Client: A methionine on my target, a DUF3060 domain-containing protein from Deinococcus, is surrounded by side chains from both halves of my antibody Fv.

Target: MNLRTSRMAALLGTLLGGTFLSLGSAQVVTMTLPGMGQMMSGTDGQRTLTCNNDAVTLSGSNNQLTLKGSCTQVVVNGNKNVVKVATVGQIVVHGNQNTVSWSRSLKGTAPVVKQSGSGNKVGKQ

Starting design: VH: QVQLQESGPGLVKPSQTLSLTCSFSGFSLSDITNLVGWIRQPSGKGLEWLAHIYYKDKKYYNPSLKSRLTISKDTSKNQVSLKITSVTAADTAVYFCARISLVVIALDSWGQGTLVTVSS VL: DIQMTQSTSSLSASVGDRVTITCRASQSVYKALNWYQQKPGKAVKLLIYWASRLHSGVPSRFSGSGSGTDYTLTISSLQQEDFATYFCQQIKDYPWTFGQGTKLEIK

Consultant: That is target Met36. Residues marked heavy or light are the antibody's, numbered sequentially along each chain; all others are the target's. Every structure and binding effect here is computed, not measured.

Client: How does the mutant with heavy I32L and light Y30G bind compared with the start?

Consultant: More tightly, by prediction, so both replacements carry forward. In CDR-H1, heavy Leu32 keeps the backbone hydrogen bond to Gln73 but gives up packing against Gln73 and Gln90, while heavy Thr33 gains Val92. Light Gly30 mostly releases Val29. The loops may settle better, though neither replacement can be credited alone.

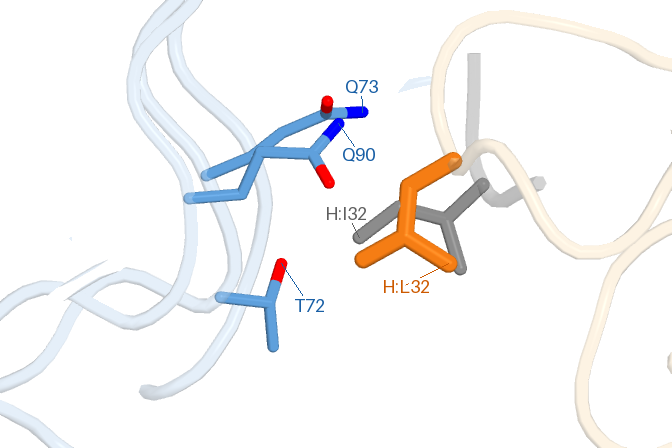
Heavy I32L near target Thr72, Gln73 and Gln90, with the old side chain gray, the new one orange and target residues blue. In every panel, a dashed line is a polar contact in that particular model; the text follows the consensus of the predictions, so the two can differ.

Client: Do heavy L32I and A106G leave binding better or worse than the best design so far?

Consultant: Far worse, as modelled. Heavy Ile32 still bonds to Gln73, but heavy Ile105 loses Thr57 and light Tyr49 loses its hydrogen bond to Asn77. Heavy position 106 has no steady contact either way; glycine there might loosen CDR-H3.

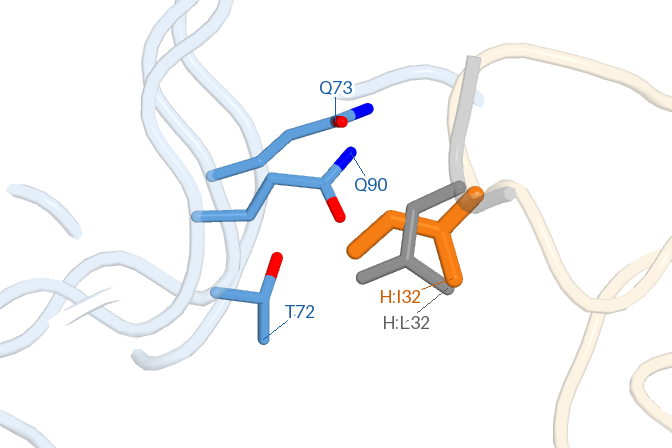
Heavy L32I beside target Thr72, Gln73 and Gln90.

Client: Do heavy L32V and L102I push affinity up or down?

Consultant: Down, in the prediction. Heavy Ile102 still meets Met36, but heavy Val32 only packs against Gln73, without the hydrogen bond. The antibody shifts, breaking heavy Asp31's salt bridge with Lys114 and heavy Val103's backbone bond to Asn77.

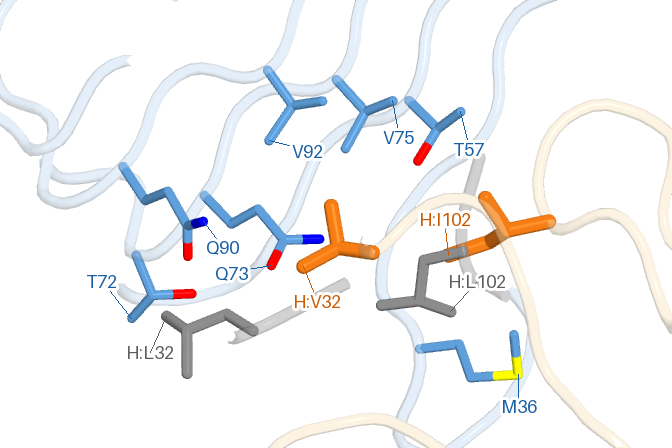
Heavy L102I and L32V with target Met36, Gln73 and Gln90.

Client: Describe binding with heavy D31R and V104S.

Consultant: It is predicted to be much weaker. Heavy Arg31 forfeits the Lys114 salt bridge and merely grazes Ser116, plausibly because like charges repel. Heavy Ser104 loses a faint Asn77 contact, the pose moves, and the backbone bonds to Gln73 and Asn77 go.

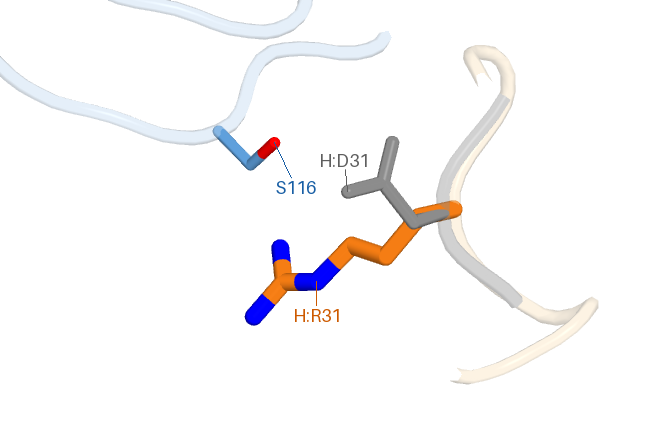
Heavy D31R near target Ser116, with the old binder laid onto the new pose.

Client: Better or worse with heavy T33Q and Y55H plus light V29L?

Consultant: Far worse, computationally. Heavy Gln33 rests on Val92 as threonine does, heavy His55 loses a marginal touch on Thr72, and light Leu29 just reaches Met31. These small contact changes don't explain the drop.

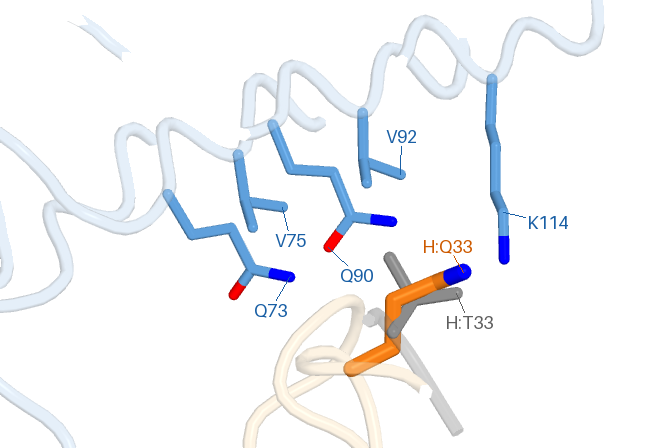
Heavy T33Q among target Gln73, Val92 and Lys114.

Client: Which way does affinity go with heavy Y54F and Y55T plus light K92N?

Consultant: Sharply down, by prediction. The two heavy CDR-H2 tyrosines only skim Gly35, Thr72 and Gln73, and light Lys92 skims Met31 and Leu33. The mutant cannot be placed reliably on the target, so its contacts offer no explanation.

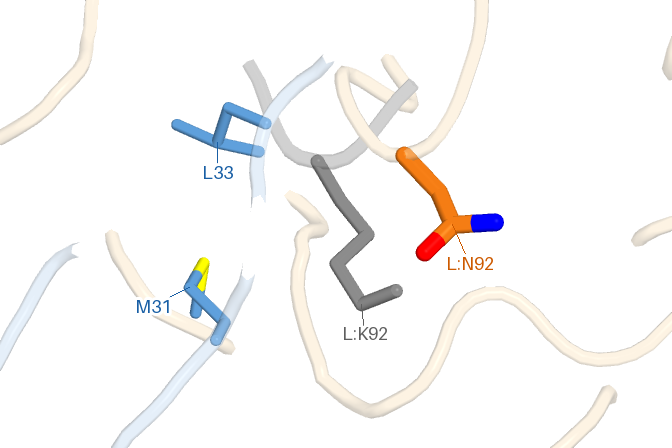
Light K92N with target Met31 and Leu33.

Client: How does the mutant with heavy Y54L and L102M plus light R53M bind?

Consultant: More tightly in the model, making it the best design so far. Heavy Leu54 packs against Gly35, which tyrosine only brushes, heavy Met102 keeps Met36, and heavy Leu32 gains Gln90. Light Met53 gives up hydrogen bonds to Ser41 and Ser59. Flexible methionine may fit well around Met36, but its share isn't isolated.

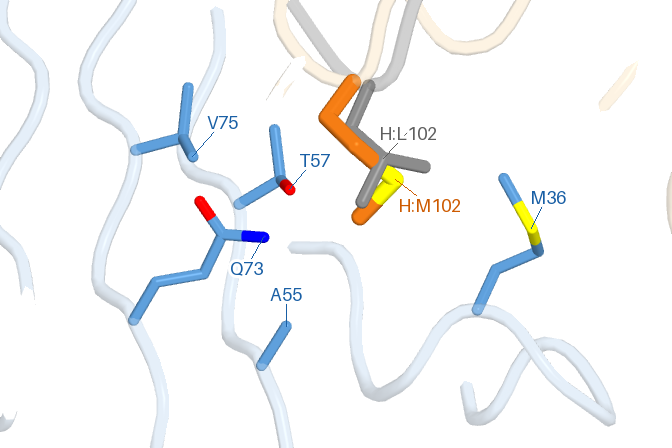
Heavy L102M beside target Met36, Ala55 and Thr57.

Client: Are heavy L32I and I105L with light G30Y better or worse than that?

Consultant: Worse, as predicted. Light Tyr30 adds packing against Leu21, Val29 and Met31, and heavy Leu105 trades Leu33 for Met36 and Met39. However, heavy Ile32 loses the Gln73 bond and Gln90, and heavy Thr33 leaves Val92. The extra hydrophobic contact apparently doesn't compensate.

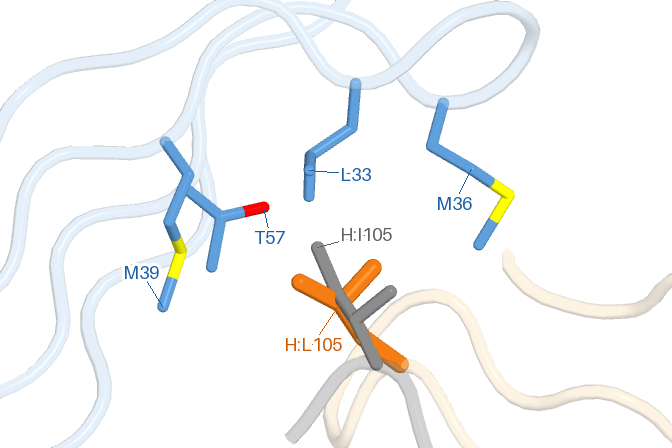
Heavy I105L among target Leu33, Met36, Met39 and Thr57.

Client: Up or down for heavy M102I with light I91L and K92R?

Consultant: Computed affinity goes far down. Heavy Ile102 retains Met36, light Leu91 presses closer to Leu33, and light Arg92 leaves Met1. Heavy Ile105 and light Trp50 both lose Leu33, and heavy Leu32 loses its Gln73 bond, suggesting unfavorable repacking.

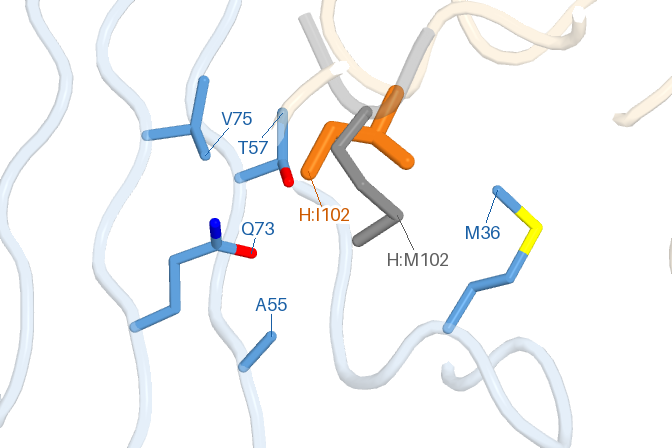
Heavy M102I near target Met36, Ala55 and Thr57.

Client: Describe the mutant with heavy D31A and V104H plus light M53N.

Consultant: It is expected to bind far more weakly. None of the new side chains holds the target, and heavy Ala31 has no charge to pair with Lys114. The antibody shifts and CDR-H1 also loses Gln73, Gln90 and Val92, so the salt bridge may anchor that loop.

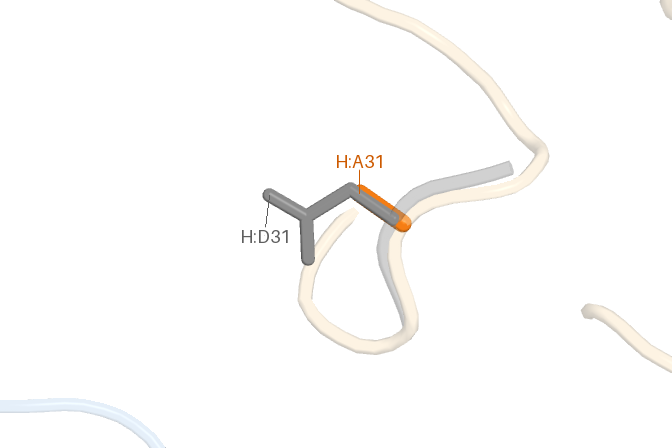
Heavy D31A, with the old binder laid onto the new pose and no target residue close enough to draw.

Client: Is binding better or worse with heavy T33H plus light G30V and W50V?

Consultant: Far worse, the prediction says. Heavy His33 adds Lys114, and light Val30 firms up contact with Leu3, Val29 and Met31. But light Trp50 covers Met31, Leu33 and Met39, whereas valine hardly reaches Met39 and Ser41. Losing that broad ring probably matters, and heavy Leu32's Gln73 bond goes too.

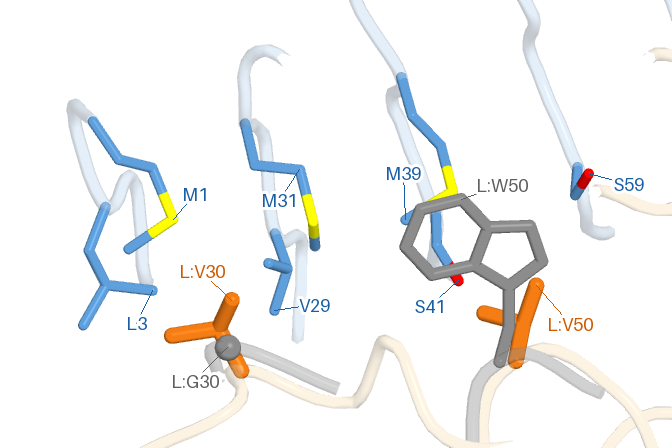
Light W50V and G30V with target Leu3, Val29, Met31 and Met39.

Client: Where do heavy I100L and light D93P push affinity?

Consultant: Steeply down, as computed. Heavy position 100 grazes Met36 either way, and light Pro93 loses a slight touch on Pro34. The damage looks indirect, perhaps through loop shape: heavy Leu32 loses its Gln73 bond and light Trp50 loses Leu33.

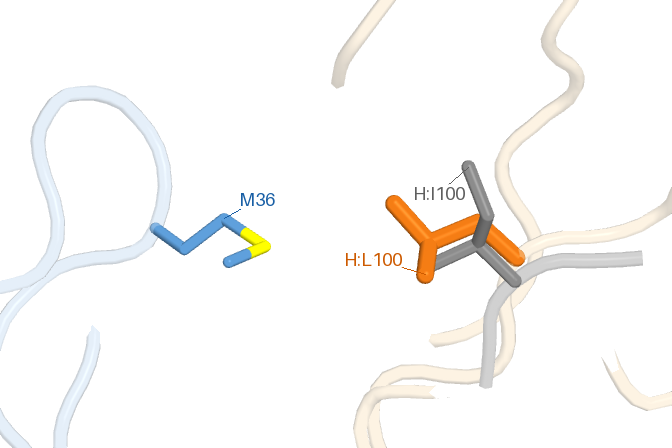
Heavy I100L beside target Met36.

Client: How does it bind with heavy L32V and Y55R?

Consultant: More weakly than the best design so far, by prediction. Heavy Arg55 forms a new salt bridge with Asp54, but the shorter heavy Val32 scarcely reaches Gln73 and Gln90, and heavy Thr33 loses Val92. Those losses seem to outweigh the charge pair.

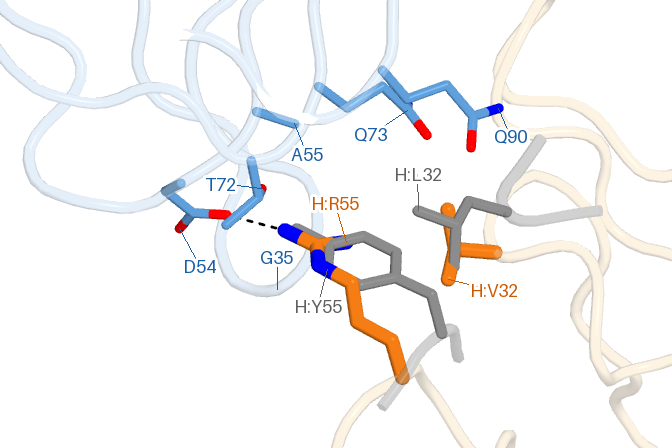
Heavy Y55R and L32V with target Asp54, Gln73 and Gln90.

Client: Better or worse with heavy L32I and M102L?

Consultant: Far worse, as modelled. Both restore starting residues. Heavy Leu102 keeps Met36, while heavy Ile32 loses the Gln73 bond and Gln90 packing. Branching next to the backbone may suit heavy position 32 poorly, though either replacement could contribute.

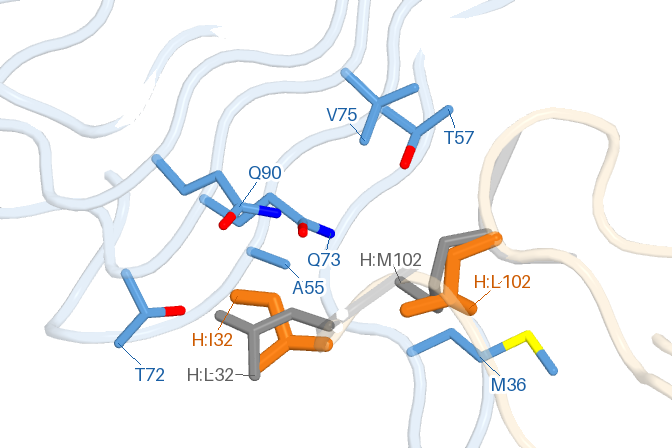
Heavy M102L and L32I near target Met36, Gln73 and Gln90.

Client: Do heavy V103M and light Y49H move affinity up or down?

Consultant: Down, in the prediction. Heavy Met103 keeps Val75 and His94 but loses valine's packing and backbone bond with Asn77. In the framework, light His49 loses tyrosine's hydrogen bond to that same asparagine, presumably being too short. Releasing Asn77 is a likely cost.

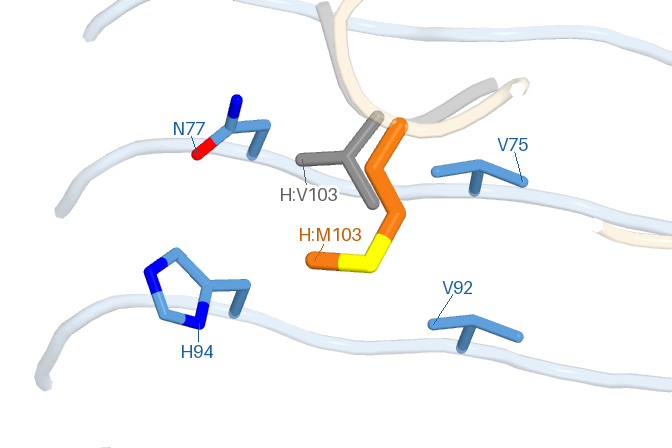
Heavy V103M among target Val75, Asn77, Val92 and His94.

Client: Describe binding with heavy L54I plus light S28I and K31V.

Consultant: It is predicted to be tighter, and all three carry forward. Light Val31 in CDR-L1 packs against Val29 and Met39, where lysine makes no steady contact, plausibly because a compact nonpolar group suits that greasy patch. Heavy Ile54 eases off Gly35, and light Ile28 holds nothing. Elsewhere, heavy His52 and Ile105 gain Met36 and heavy Met102 gains a backbone bond to Thr57, although light Trp50 loses Met31 and Leu33.

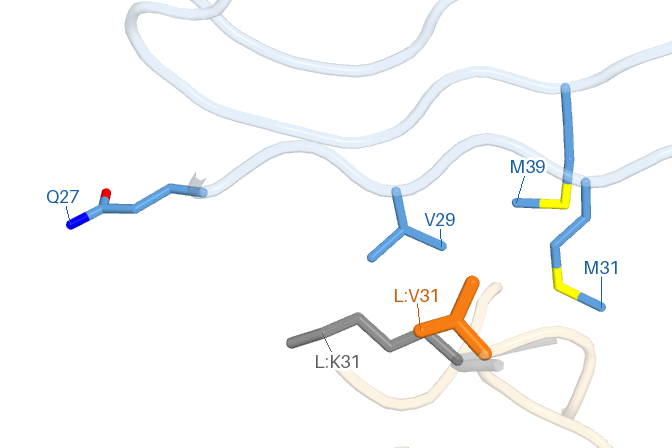
Light K31V with target Gln27, Val29, Met31 and Met39.

Client: Better or worse with heavy M102Y and V103S plus light A32Y?

Consultant: Far worse, by prediction. Heavy Tyr102 trades the Thr57 bond for bonds to the backbone of Met36 and Gly37, and light Tyr32 adds Val29. But heavy Ser103 loses valine's packing on Val75, Asn77 and His94, and heavy Leu32's Gln73 bond breaks as the antibody moves, perhaps displaced by the bulky rings.

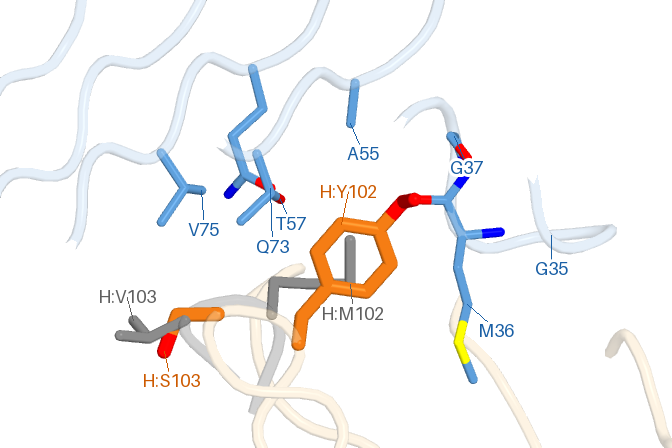
Heavy M102Y and V103S near target Met36, Gly37, Val75 and Asn77.

Client: Which design is best overall?

Consultant: The one carrying heavy I32L, Y54I and L102M with light S28I, Y30G, K31V and R53M. It is predicted to bind far better than the start, with a confidently modelled interface.

Final design: VH: QVQLQESGPGLVKPSQTLSLTCSFSGFSLSDLTNLVGWIRQPSGKGLEWLAHIIYKDKKYYNPSLKSRLTISKDTSKNQVSLKITSVTAADTAVYFCARISMVVIALDSWGQGTLVTVSS VL: DIQMTQSTSSLSASVGDRVTITCRASQIVGVALNWYQQKPGKAVKLLIYWASMLHSGVPSRFSGSGSGTDYTLTISSLQQEDFATYFCQQIKDYPWTFGQGTKLEIK

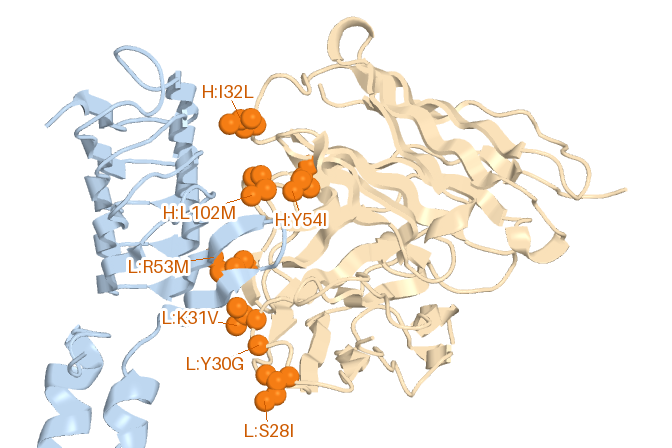
The whole final complex, target pale blue and binder pale orange, with side chains that differ from the start as orange spheres.

Client: So what does this target want from a binder?

Consultant: The predictions favor hydrophobic cover around its methionines: heavy Met102 and Ile105 with light Trp96 around Met36, and broad light Trp50 with compact light Val31 on Met39. They also favor a precisely placed CDR-H1, with acidic heavy Asp31 at Lys114, heavy Leu32 bonding through its backbone to Gln73, and heavy Thr33 on Val92. Small, nonpolar heavy Val103 and the hydrogen-bonding light Tyr49 hold Asn77.

Since replacements come in groups, each preference is an inference. The predictions argue against removing the acid at heavy 31, putting isoleucine or valine at heavy 32, shrinking light Trp50, or adding contacts elsewhere at the expense of those with Gln73, Asn77 and Lys114.